# Mutating a Minibinder Against TsaE

The target is the tRNA threonylcarbamoyladenosine biosynthesis protein TsaE from a Dehalococcoidia bacterium.

Target sequence: MRVSADAAGTVALGRCLADLLGPGDTVLLQGPLGSGKTTLAQGIAEGLGASAATSPTFVLIQEYRGGRLPVYHIDLYRIESEVEAWALGLTDYFYGDGVCLVEWPERAPALMPDDAVVIQIEFLDGEGRRLTFRATGPRSAEILRSFDERC

Starting binder: SIDFSKVVNNARAYLATGDKKYARRIKEALERVVRESGSKKLKAILRLFMKNLDADDKKLIRDFAREFIRQYG

This is the structural model for those sequences.
Amino acid sequence: MRVSADAAGTVALGRCLADLLGPGDTVLLQGPLGSGKTTLAQGIAEGLGASAATSPTFVLIQEYRGGRLPVYHIDLYRIESEVEAWALGLTDYFYGDGVCLVEWPERAPALMPDDAVVIQIEFLDGEGRRLTFRATGPRSAEILRSFDERC
Amino acid sequence: SIDFSKVVNNARAYLATGDKKYARRIKEALERVVRESGSKKLKAILRLFMKNLDADDKKLIRDFAREFIRQYG
């Protein structure tokens, strides 16, 4: 568990985590609207050295380029069904060559990879946030062990 | 290469009839494909179908069938 005092603290956690990510890794971002999921995702993309593409190909997927790895920022808030998410190629991103950052993964639980880092973000007083990290498989557990040691 | 014809054929039959026996046959054929291929992608797709089948959501089962045929038919 970590506490962030403000958006800059959340970005800093994302940048540090980014150093530990590799091809095919997925980070699932959970928390209420406005909790900082997008801020954390942007921090991770920045830590990978990637910049947002000028136009997303799909409404719910923002691609970041130019860094160490492709970054696919996926926001499932407005998805109407899991079949729709599948039709947009969501599963191809998970098993590809980049890092997937998924907001609102509970909207498509059947399609989420078995092995992912899960981050729950909760409000604290003021601009503070509580971030709880969980691993769902051996690769995500390796990531979080390194995170606990280095960040 | 993976043979999707049994999944596709049962998907087409479900779309034509609405009969749940074809939805169960989609599941069985897809389970076989997943087992034989070891594909994590197809495993997730099977998980999606099983969720829709367990919920008995006819619209979602039809949407799945159409999308499977579009991608693999």

Every structure here is computed, and every outcome reflects how a predicted interface scores, with nothing measured.

## 1. A44→P and F64→V

This variant scores far below the template, the best design so far, which here is the starting binder. In the template, A44 on binder helix 3 grazes target A110 and L111, while F64 on helix 4 rests against target W86. The variant has no reliable predicted placement. Proline may distort its helix, and valine offers much less surface to a tryptophan, so either could be responsible.

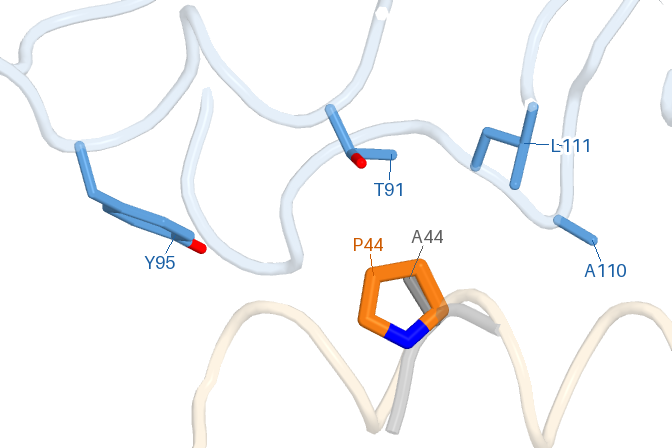
A44→P near target T91, Y95, A110 and L111, with the old side chain gray, the new one orange and target residues blue. Dashes in these pictures mark polar contacts in a single prediction; the description keeps to bonds found in a majority of the models.

## 2. R47→Y and R70→L

The pair lands far below the template. Binder R47, on helix 3, normally hydrogen-bonds to the backbone of target A110 and M112 and forms a salt bridge with D114. R70, on helix 4, only brushes target A87. The variant cannot be positioned with confidence, and losing R47 is the likelier cause, since tyrosine lacks arginine's charge and multiple hydrogen-bond donors.

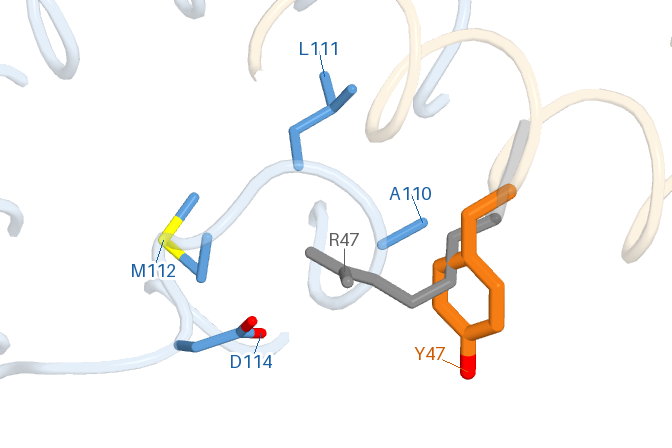
R47→Y beside target A110, L111, M112 and D114.

## 3. A23→L and N52→L

With these two leucines, the variant scores far above the template and replaces it. Position 23, on helix 2, makes no lasting target contact, and position 52, on helix 3, skims target V83 both before and after. The gains lie elsewhere: binder L48 now reaches target A110, and binder L60 meets target S81. The leucines may firm up the helical bundle and adjust its seating, but their contributions cannot be separated.

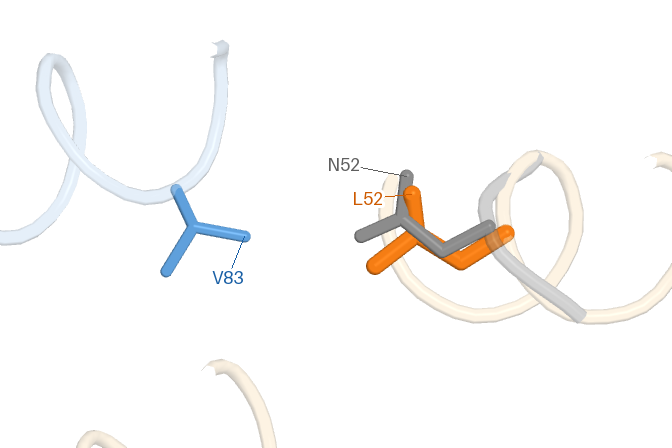
N52→L next to target V83.

## 4. A44→I and L48→Y

This combination scores far below the new template. Binder L48, on helix 3, nestles among target E82, V83, W86, A110 and L111. Tyrosine keeps most of these neighbours and hydrogen-bonds to the V83 backbone, while I44 presses against target L111 and P113. However, binder R47 loses its packing on A110, and L60 leaves S81. The added bulk may push the binder out of its seat.

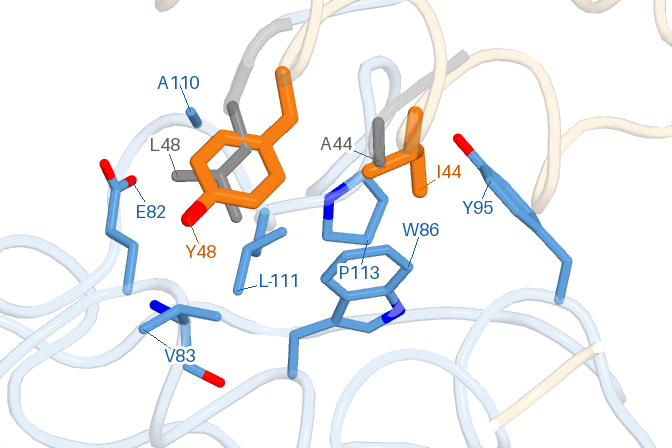
L48→Y and A44→I among target E82, V83, W86, Y95, A110, L111 and P113.

## 5. E67→Y and F68→Y

Two tyrosines on helix 4 leave the variant scoring far below the template. Binder E67 and F68 both lie against target W86, with E67 also touching A87. After mutation, no dependable binding arrangement emerges. A ring at 67 may crowd the tryptophan, or a hydroxyl at 68 may be buried without a partner.

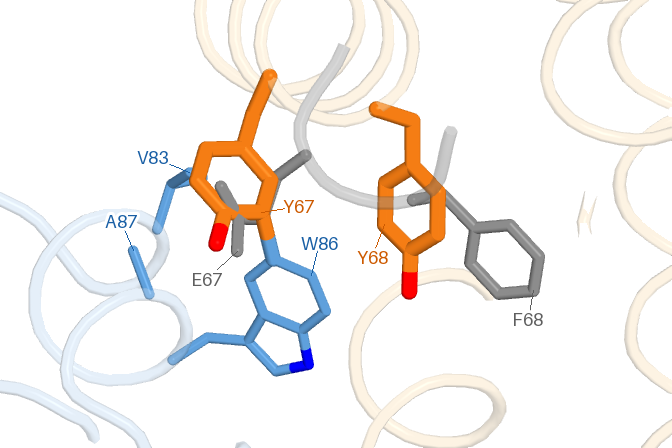
E67→Y and F68→Y near target V83, W86 and A87.

## 6. K40→L and L48→I

The score falls far below the template's. On helix 3, L40 leans on target Y95 just as the lysine does. I48, though, retains only target E82 and L111, giving up V83, W86 and A110, while binder A44 settles against L111. Isoleucine is as hydrophobic as leucine but branches closer to the backbone, which suggests that shape matters at this position.

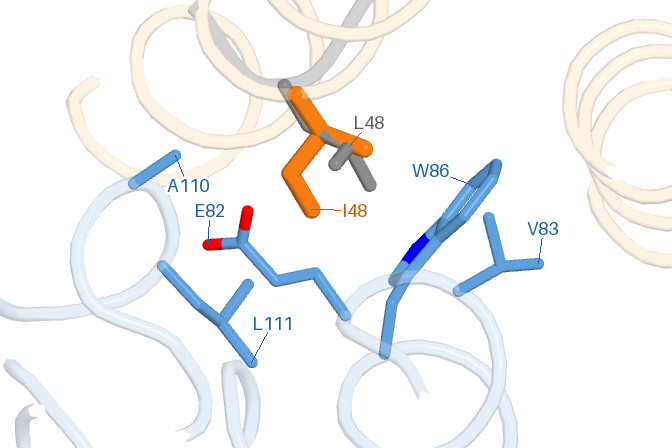
L48→I amid target E82, V83, W86, A110 and L111.

## 7. K51→H and E67→R

Together these score below the template. On helix 3, histidine trades K51's salt bridge with target E82 for a hydrogen bond and packs against P109 and A110. R67 keeps target W86 and A87 and adds a hydrogen bond to the A87 backbone. Meanwhile binder L48 loses V83 and A110, and Q71 loses W86. The new contacts, including small gains by binder A44 and L52, apparently do not repay the lost charge pair and packing.

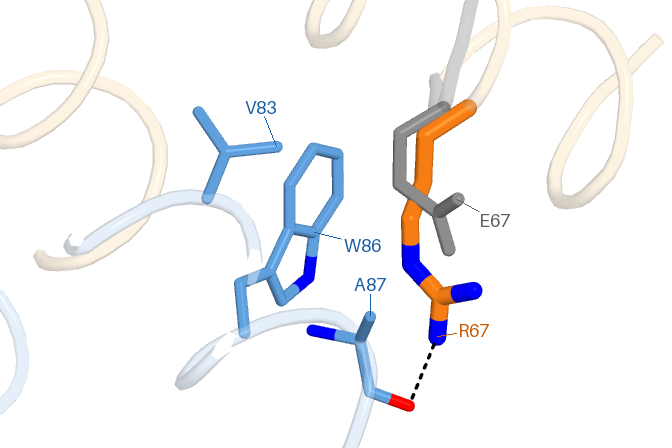
E67→R alongside target V83, W86 and A87.

## 8. A44→S and Q71→E

This variant also scores below the template. S44 comes near target T91, Y95, A110, L111 and M112 without engaging any firmly. On helix 4, binder Q71 lies against target W86, but glutamate holds no lasting contact. A hydroxyl may suit the largely nonpolar surroundings of 44 poorly, and a negative charge may be unwelcome on this acidic target surface.

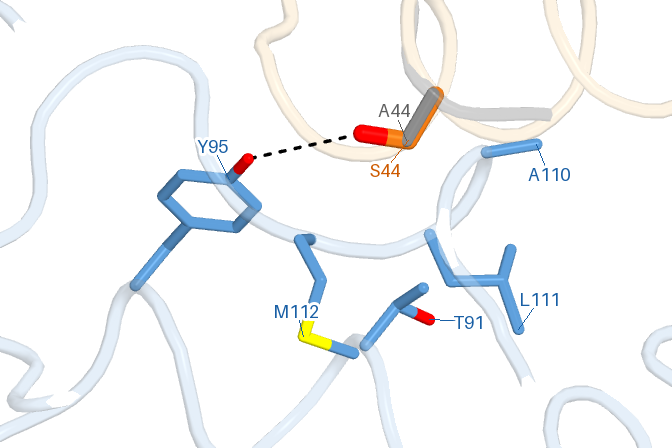
A44→S near target T91, Y95, A110, L111 and M112.

## 9. L48→E and F68→Y

The result is a score far below the template's. Binder L48 and F68 both touch target W86 in the template, but the variant's placement is too uncertain to assign contacts. Glutamate would bring a charge into a hydrophobic patch, beside like-charged target E82. F68→Y is also suspect, as both variants containing it lack a reliable pose.

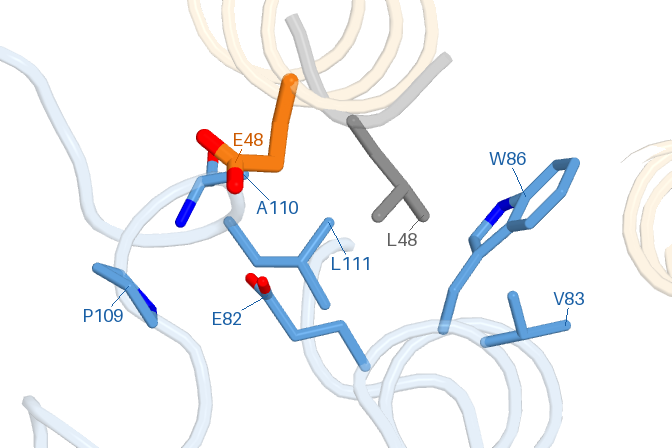
L48→E, overlaid on the template's pose, with target E82, V83, W86, P109, A110 and L111.

## 10. K40→F and A44→Q

These mutations put the score below the template's. F40 preserves the contact with target Y95, while Q44 goes beyond alanine's light touch to pack against target L111 and hydrogen-bond to the M112 backbone. The contacts do not explain the decline. Burying a polar amide, or removing a lysine near an acidic surface, may carry a cost.

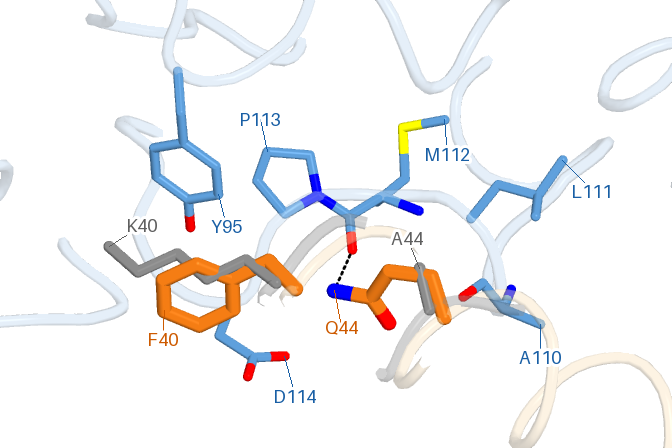
A44→Q and K40→F with target Y95, A110, L111, M112, P113 and D114.

## 11. R47→N and L48→M

This variant scores far below the template. M48 keeps all of leucine's target partners except A110. The short N47, however, merely grazes A110, losing arginine's backbone hydrogen bonds and its salt bridge to target D114. Binder K43, also on helix 3, loses its own bridge to D114. The collapse of this polar network probably matters most, and new packing between binder A44 and target L111 does not offset it.

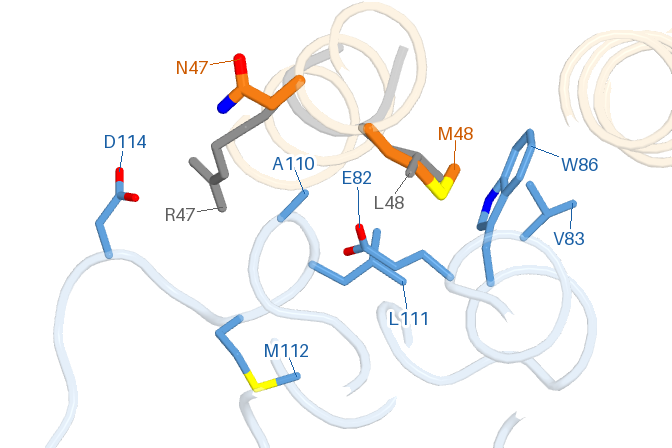
L48→M and R47→N near target E82, V83, W86, A110, L111, M112 and D114.

## 12. L52→I and E67→P

Here the score drops far below the template's. Locally, little looks amiss: I52 sits more firmly on target V83, and P67 still touches target W86 and A87. Yet binder L48 loses A110, L60 loses S81 and Q71 loses W86. Proline cannot donate a backbone hydrogen bond, so it may bend helix 4 and displace neighbouring side chains.

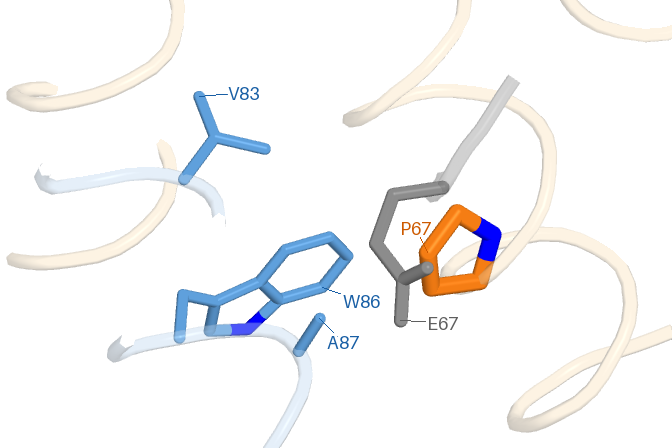
E67→P beside target V83, W86 and A87.

## 13. I45→W and L48→F

The doubly aromatic variant scores far below the template. Binder I45 and L48 sit one turn apart on helix 3, both against target W86. With the rings in place, the prediction finds no convincing way to seat the binder. The space around W86 may be too tight for one or both.

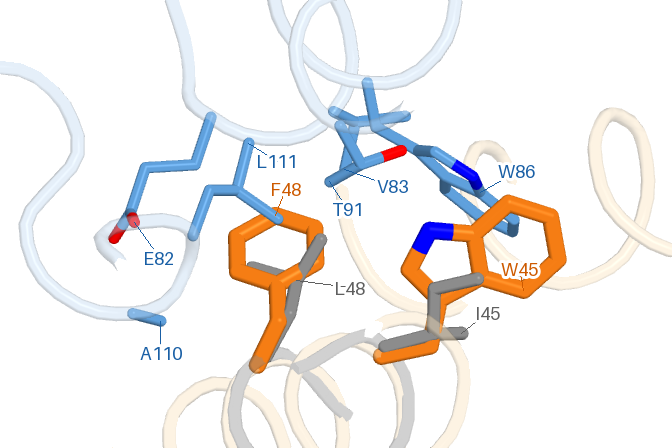
L48→F and I45→W, overlaid on the template's pose, with target E82, V83, W86, T91, A110 and L111.

## 14. K6→P and R24→E

This variant scores above the template and becomes the new one. Neither position 6, on helix 1, nor position 24, on helix 2, holds a target contact before or after, so contacts cannot explain the gain. Proline is often tolerated near the start of a helix, and glutamate may ease repulsion among the binder's many basic residues, but both ideas remain conjecture.

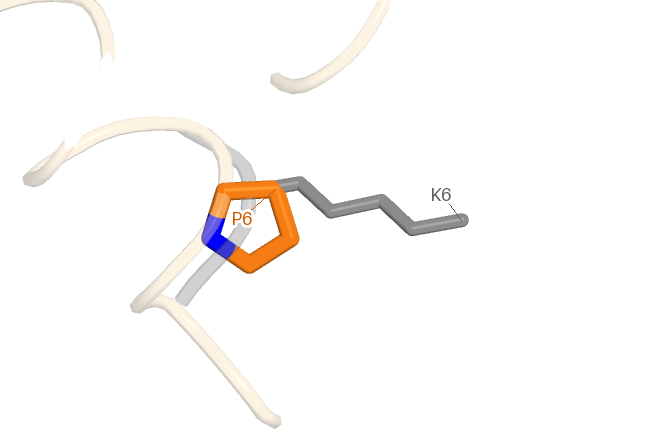
K6→P, with no target residue near enough to show.

## 15. D63→E and Q71→R

The variant scores about level with the template, which is retained. R71 keeps glutamine's packing on target W86, adds a hydrogen bond to its backbone and forms a salt bridge with target D92. On the same helix, E63 has a weaker touch on target V83 than D63 does, while binder L60 gains contact there. The effects may cancel, or the new polar bonds may add little after displacing water.

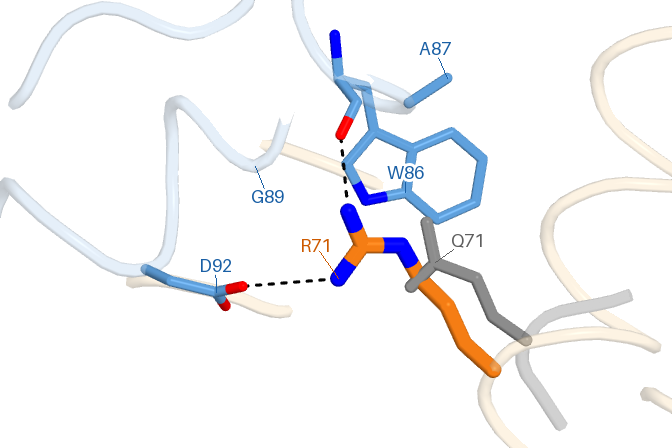
Q71→R near target W86, A87, G89 and D92.

## 16. F49→Y and Q71→R

Paired this way, the mutations score far below the template. R71 makes the same contacts as in the previous variant, and binder L60 again reaches target V83, so suspicion falls on F49→Y. This helix 3 position has no lasting target contact with either ring. The hydroxyl may disturb the binder's own core, an effect that interface contacts would not reveal.

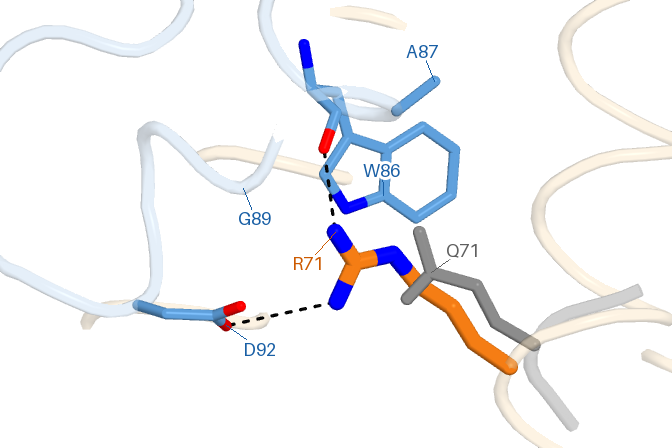
Q71→R with target W86, A87, G89 and D92.

## 17. L48→Y and F64→V

This pair scores far below the template. Y48 again hydrogen-bonds to the backbone of target V83, but loses W86 and L111. V64 touches V83 in place of W86, and binder L60 leaves target S81. The target's tryptophan thus loses two hydrophobic partners, which a single hydrogen bond seems unable to replace.

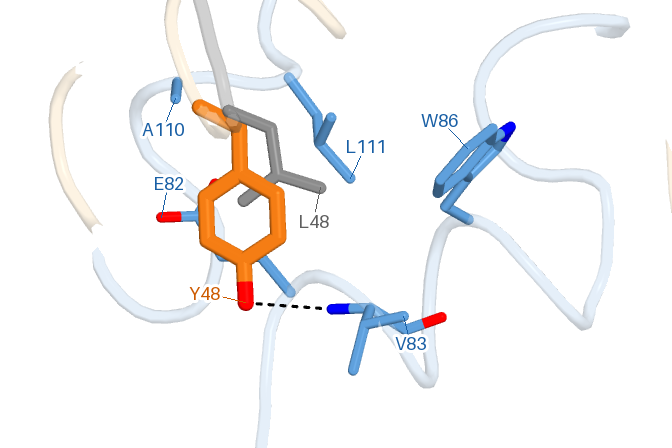
L48→Y among target E82, V83, W86, A110 and L111.

## The resulting design

The best design is variant 14, carrying A23→L, N52→L, K6→P and R24→E. It scores far above the starting binder, and its interface is predicted with confidence.

Final binder: SIDFSPVVNNARAYLATGDKKYLERIKEALERVVRESGSKKLKAILRLFMKLLDADDKKLIRDFAREFIRQYG

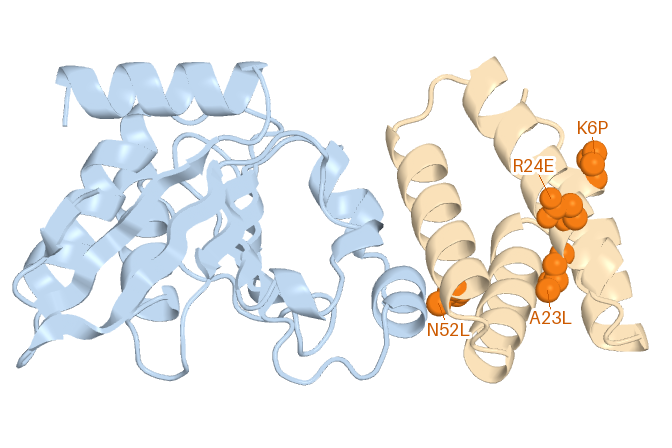
The whole final complex, with the target pale blue, the binder pale orange and side chains that differ from the start as orange spheres.

## What the predictions favor

Because mutations come in pairs, these preferences are inferences. The predictions favor a close hydrophobic fit around target W86, supplied by binder I45, L48, F64 and F68 and flanked by E67 and Q71. Leucine appears best at 48, where it also spans target E82, V83, A110 and L111; every variant replacing it scores far lower. Alanine is the safest choice at 44.

Around this patch, the predictions favor long, positively charged side chains. Binder R47 grips the backbone of target A110 and M112 and shares D114 with K43. Binder K51 pairs with target E82, and binder K41 pairs with D92 while joining K40 against Y95.

The models argue against extra bulk or negative charge in the hydrophobic patch, prolines within the binding helices, and tyrosine in place of F49 or F68. Extra hydrogen bonds do not guarantee a higher score. Both improvements come from positions with little or no target contact, so the predictions favor preserving the interface side chains while tuning the scaffold that holds them.